# Antibody substitutions at the surface of a NifU family protein

Target, a NifU family protein from Eubacteriales: MTDKVSAVIERIRPLLQKEGKDLRLVDVNDQGIVLVRLEGDCKKCPVSAATLKLVVENLLTKEIEGINKVIGI

Starting antibody Fv: VH: EVQLVESGGGVVQPGRSLRLSCAASGFTFSDKFMHWVRQAPGRGLEWVAVIDFDGDATHYVDSVKGRFTISRDNSKNTLYLQMNSLRAEDTAVYFCASQSSSLGGYIDYWGQGTLVTVSS VL: DIQMTQSPSSLSASVGDRVTITCRASQSISSYLNWYQQKPGKAPNLLIFAASSLQSGVPSRFSGSGSGTEFTLTISSLQPEDFAAYYCLQEQDFPLTFGQGTRLEIK

Antibody residues are marked HC (heavy chain) or LC (light chain) and numbered sequentially along each chain; unmarked residues belong to the target. All structures and binding effects were model predictions, so experiments might show otherwise.

The site centered on the P46–S48 loop and the helix that follows it. HC CDR3 met the loop and nearby L15, LC CDR3 hydrogen-bonded to S48, A49 and A50, and HC F33 and HC A57 lay farther along the helix. Salt bridges joined HC D56 to K62 and LC D93 to K53. The starting Fv was the first parent sequence, replaced only when a mutant improved on it.

## Mutant 1

HC G104A, LC D93N and LC F94I were predicted to be neutral for binding. HC A104 gained side-chain and backbone contact with V47. LC N93 reduced the K53 salt bridge to a hydrogen bond, and LC I94 no longer reached T51. Gains and losses may have canceled.

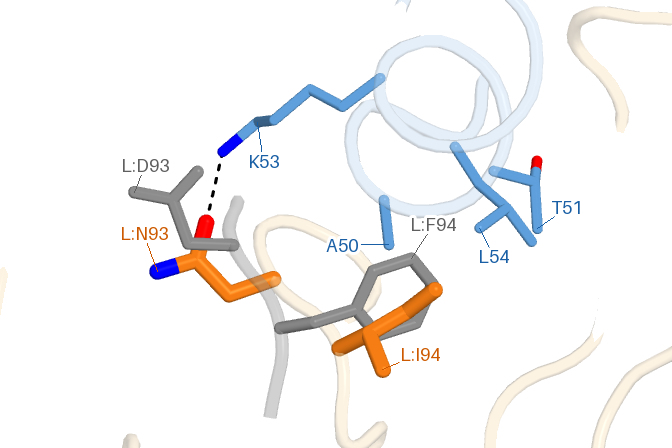
LC F94I and LC D93N near A50, T51, K53 and L54, with old side chains gray, new ones orange and target residues blue. Throughout, dashed lines are the polar contacts of just the one model drawn; only those that persist from model to model count as bonds in the text.

## Mutant 2

HC A57Q, HC G105S and LC Y32E yielded a looser predicted binder. No reliable pose emerged. The LC Y32 ring had covered V47, S48 and A49, a largely nonpolar patch that probably suited a carboxylate poorly.

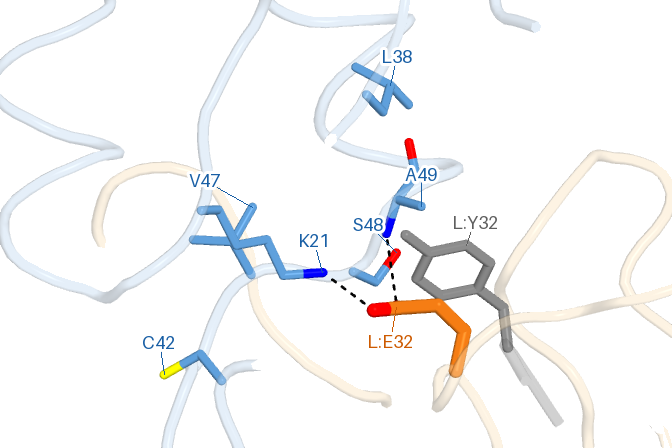
LC Y32E near V47, S48 and A49.

## Mutant 3

HC D56N, HC G104R, HC G105D and LC D93E greatly weakened predicted binding. The pose was uncertain. Losing the charge that paired with K62, or placing two bulky, charged residues beside the target loop, could have contributed.

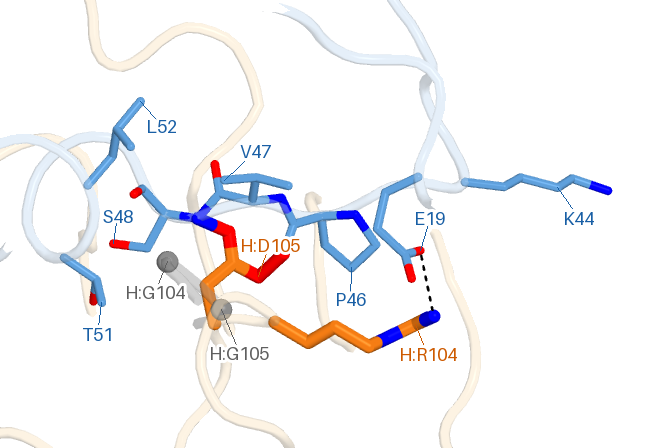
HC G105D and HC G104R near P46, V47, S48 and T51.

## Mutant 4

Compared with the parent sequence, the mutant carrying HC F33N, HC L103I, LC E91P and LC F94W showed a large loss of predicted affinity. It could not be placed reliably. Proline may have distorted the LC backbone that bonded to S48–A50, while asparagine offered T51 and V55 little hydrophobic surface.

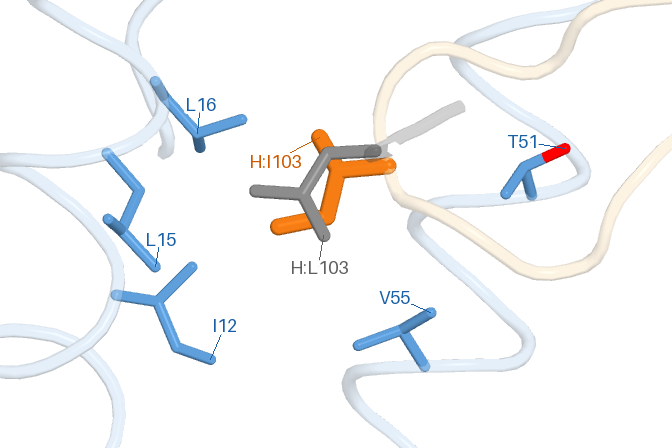
HC L103I near I12, L15 and L16.

## Mutant 5

HC G105L, LC E91D and LC F94A were computed to be unfavorable for binding. The binding mode was unresolved. Leucine may have crowded the backbone bond from HC G105 to S48, and alanine removed the ring that had covered A50, T51 and L54.

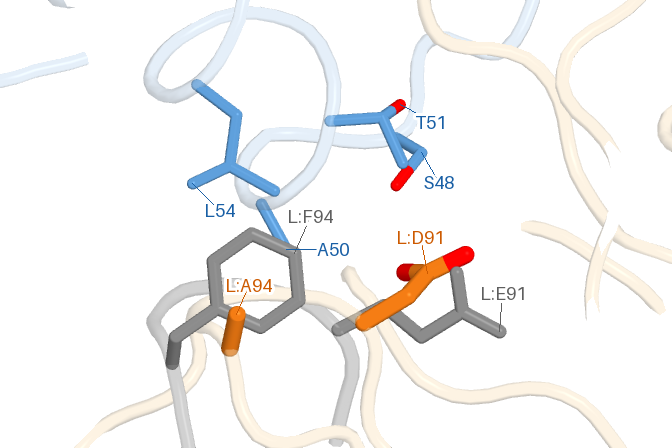
LC E91D and LC F94A near S48, A50, T51 and L54.

## Mutant 6

HC A57S, HC G104N and LC F49L gave a predicted binder equivalent to the parent sequence. HC S57 kept L54 and hydrogen-bonded to N58, whereas HC N104 only grazed the target. LC L49 shifted from P46 to V47, and LC E91 lost a backbone bond to S48.

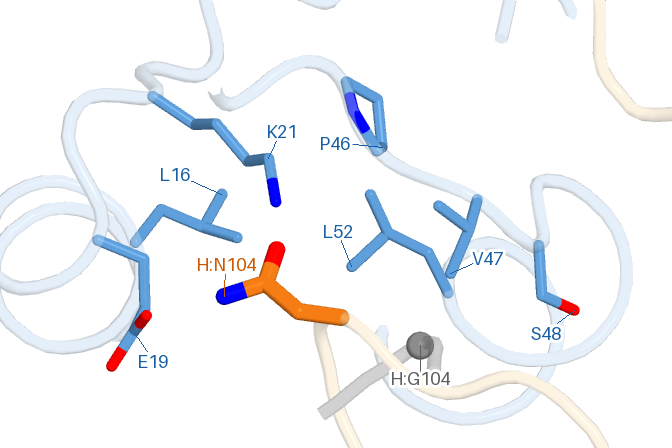
HC G104N near K21, P46 and V47.

## Mutant 7

HC D52T, HC D56Y, HC G105I and LC F94I weakened modeled binding. No dependable pose was found. Every replacement of HC G105 so far had accompanied a loss, suggesting little room beside S48, although none was made alone.

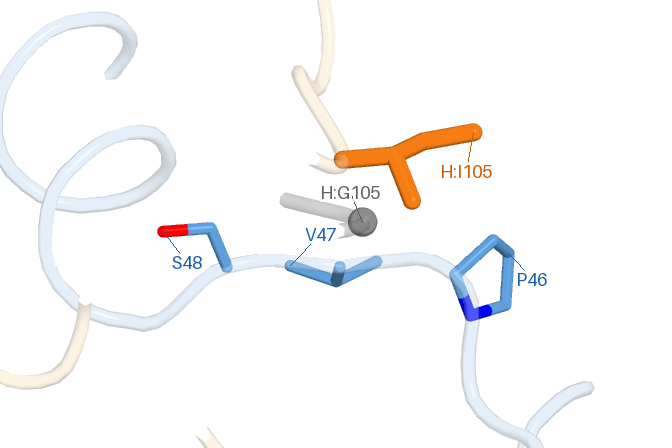
HC G105I near P46, V47 and S48.

## Mutant 8

The mutant carrying HC D52Y, LC E91Q and LC L96I showed essentially no change in predicted affinity. HC Y52 reached V55, while LC I96 lost a faint contact with A50. LC Q91 preserved all the glutamate's contacts with S48–A50, so the charge appeared dispensable.

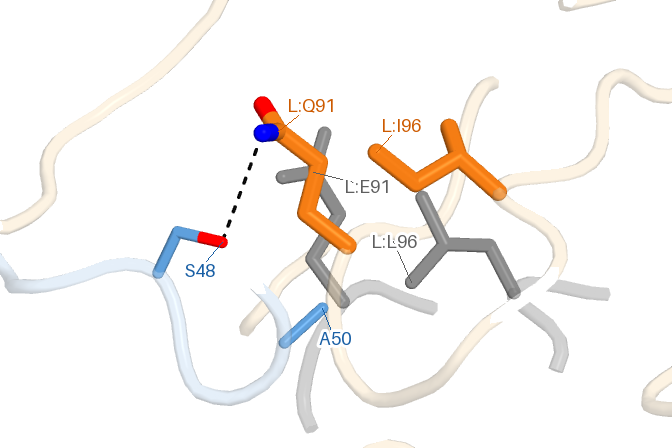
LC E91Q and LC L96I near S48 and A50.

## Mutant 9

HC F33L, HC D56Y and LC D93S were neutral in the prediction. HC L33 still covered T51 and V55, suggesting that an aliphatic side chain sufficed. Both original salt bridges disappeared, but HC Y56 rested against N58 and K62, and HC D54 took over the pairing with K62.

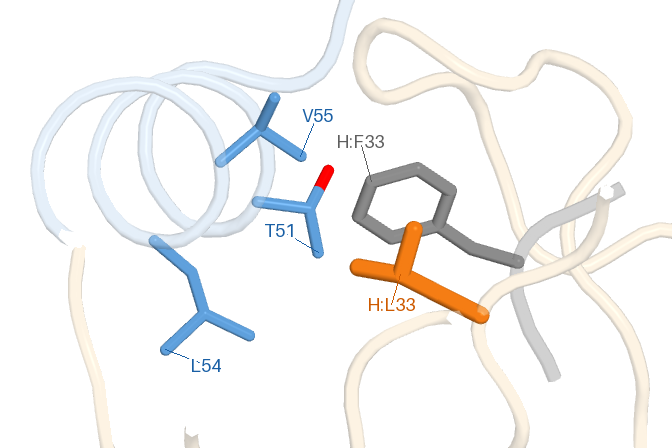
HC F33L near T51, L54 and V55.

## Mutant 10

HC F33P, LC F49I and LC Q92H produced a looser computed binder. Its placement was uncertain. The substitutions altered contacts with T51 and V55, P46, and A50 and K53, respectively, and no single cause could be identified.

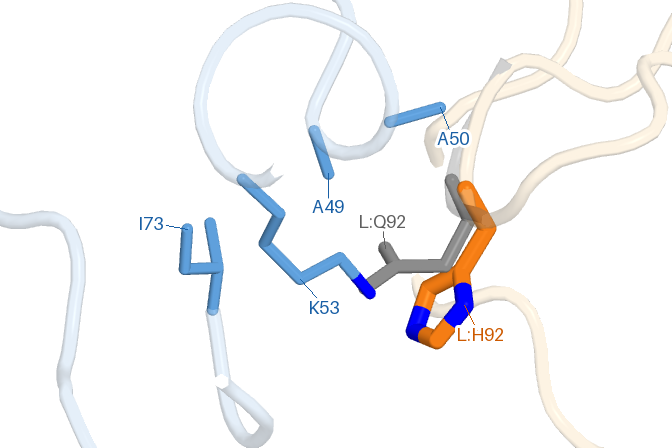
LC Q92H near A50, K53 and I73.

## Mutant 11

HC S101P, LC E91D and LC Q92F left predicted binding about unchanged. HC P101 settled against P46. LC D91 lost one hydrogen bond to S48, and LC F92 lost those to K53 and I73. Both kept their backbone bonds to the first helical turn, which apparently tolerated different side chains.

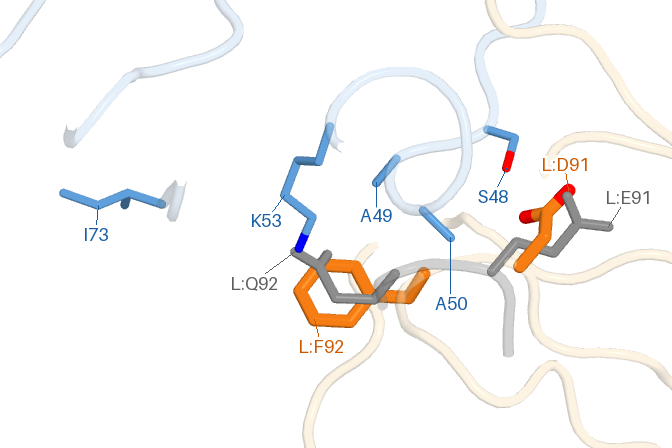
LC E91D and LC Q92F near S48, A49, A50, K53 and I73.

## Mutant 12

Relative to the parent sequence, the mutant carrying HC G104F, HC Y106I and LC F94Q gained predicted affinity and became the new parent sequence. Where glycine had only brushed P46 and T51, HC F104 nestled among L15, L16, L52 and V55 and took over the S48 backbone bond from HC G105. HC I106 added V47 to its P46 contact, and HC S102 bonded to E19, while LC Q94 retained only A50. Burying the ring in a hydrophobic pocket was the likeliest explanation, though it was not tested alone.

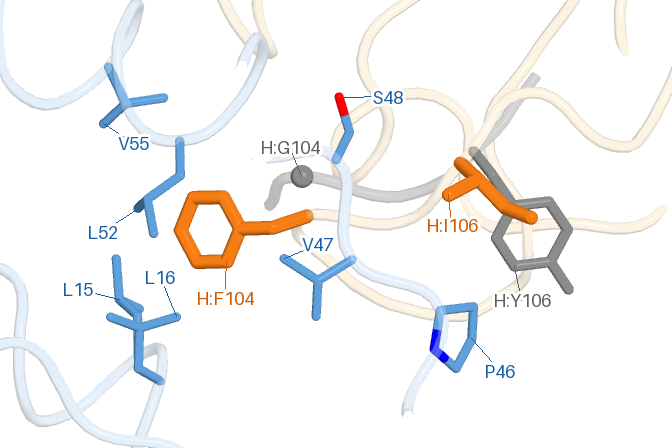
HC G104F and HC Y106I near L15, L16, P46, V47, L52 and V55.

## Mutant 13

HC D56K, HC I106L and LC A50L were predicted to be strongly unfavorable. HC K56 replaced the K62 salt bridge with a potentially repulsive like charge. HC L106 lost V47, and LC L50 gave up K44 for glancing contacts. The bond from HC S102 to E19 also vanished.

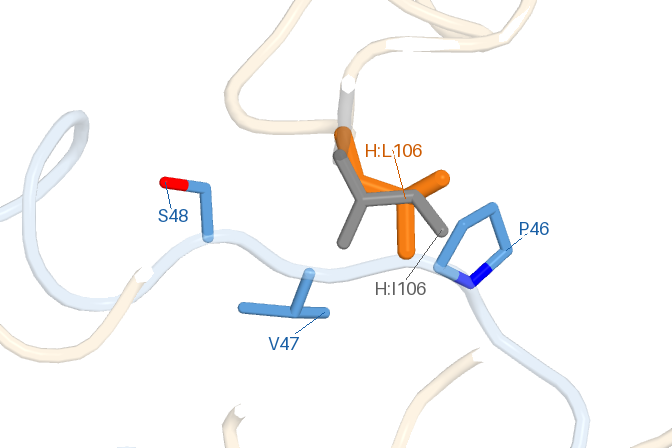
HC I106L near P46, V47 and S48.

## Mutant 14

HC Q99S, HC L103Y and LC E91D yielded a tighter predicted binder, which became the parent sequence. HC Y103 added contact with L15 and kept its backbone bond to E19, and LC Q94 gained a bond to the A50 backbone. However, HC S99 and LC D91 lost hydrogen bonds to T51 and S48, respectively, so the contacts only partly explained the gain.

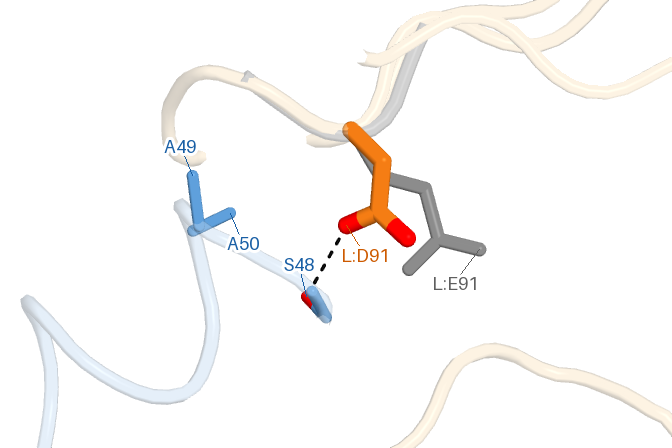
LC E91D near S48, A49 and A50.

## Mutant 15

HC A57S, HC F104G and HC I106Y sharply weakened computed binding. No trustworthy pose remained. Since mutant 6 had tolerated HC A57S, the two CDR3 reversions were the likelier cause, removing both the pocket-filling ring and the isoleucine against P46 and S48.

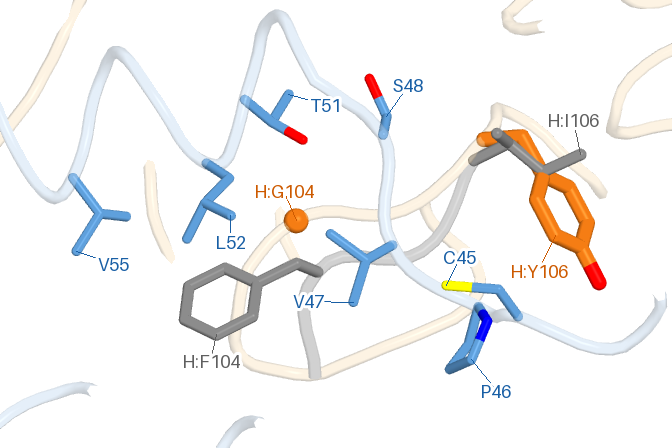
HC F104G and HC I106Y near P46, S48, L52 and V55.

## Mutant 16

The mutant carrying HC S100G, HC Y103L, LC S30G and LC L96I showed a gain in predicted affinity and became the parent sequence. HC L103 matched the tyrosine's contacts with L15 and E19, and LC I96 fitted more closely against A50. Neither glycine site had steady target contact before or after, so any contribution from them was presumably indirect.

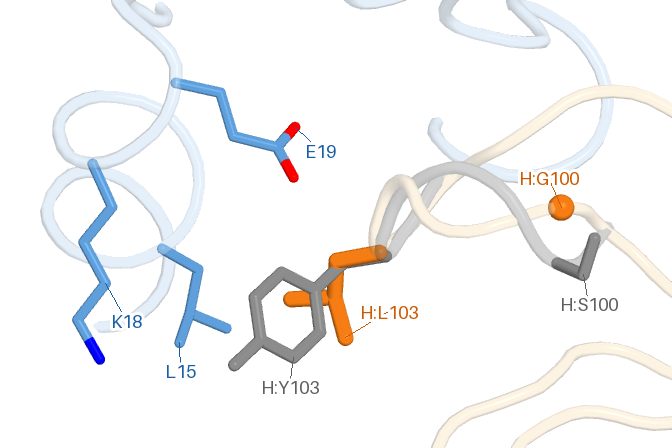
HC Y103L and HC S100G near L15, K18 and E19.

## Mutant 17

HC F104H, HC I106Y, LC Q92Y and LC D93G were computed to be highly unfavorable. The pose was unreliable. Histidine's polar ring probably suited the leucine-lined pocket poorly, but the mutant also restored the bulky HC Y106 and removed the charge that paired with K53.

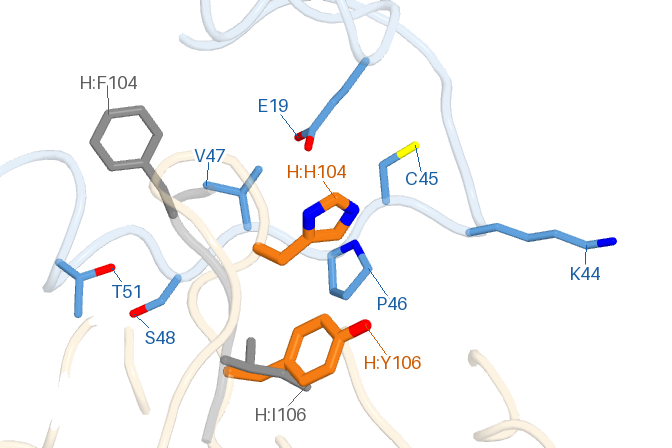
HC F104H and HC I106Y, with the mutant laid onto the earlier design's pose, near P46, V47, S48 and T51.

## The final design and the target's preferences

Mutant 16 was the best overall, with a confidently modeled interface and far better predicted binding than the start. It carried HC Q99S, HC S100G, HC G104F, HC Y106I, LC S30G, LC E91D, LC F94Q and LC L96I.

Final sequence: VH: EVQLVESGGGVVQPGRSLRLSCAASGFTFSDKFMHWVRQAPGRGLEWVAVIDFDGDATHYVDSVKGRFTISRDNSKNTLYLQMNSLRAEDTAVYFCASSGSSLFGIIDYWGQGTLVTVSS VL: DIQMTQSPSSLSASVGDRVTITCRASQSIGSYLNWYQQKPGKAPNLLIFAASSLQSGVPSRFSGSGSGTEFTLTISSLQPEDFAAYYCLQDQDQPITFGQGTRLEIK

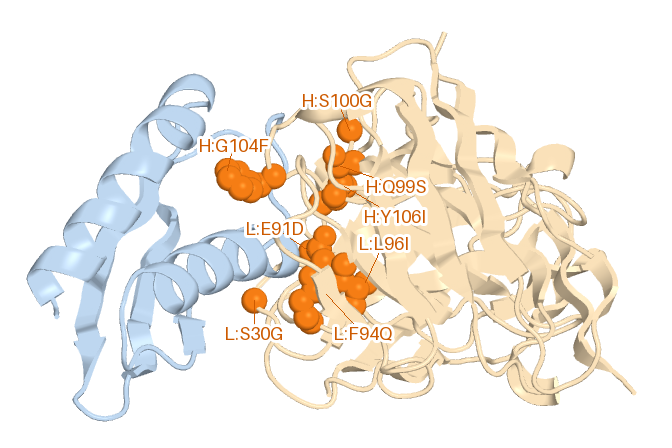
The final complex, with the target pale blue, the binder pale orange and side chains differing from the start as orange spheres.

The predictions favored a large hydrophobic ring, HC F104, among L15, L16, L52 and V55, together with the branched HC I106 against P46. These two always changed together after their introduction or with other substitutions, so their separate contributions remained uncertain. Nonpolar side chains at HC 33 and HC 103 covered V55 and L15, with LC Y32 against A49.

The polar anchors were the backbone bonds from LC 91 and LC 92 to A49 and A50, and the bond from HC S102 to E19. Aspartate, glutamate or glutamine could serve at LC 91, and the K53 salt bridge of LC D93 was retained but appeared replaceable.

Judging from combined substitutions, the predictions disfavored replacing HC G105, making HC F104 small or polar, placing proline at HC 33 or LC 91, putting a charge at LC 32, and facing K62 with another lysine.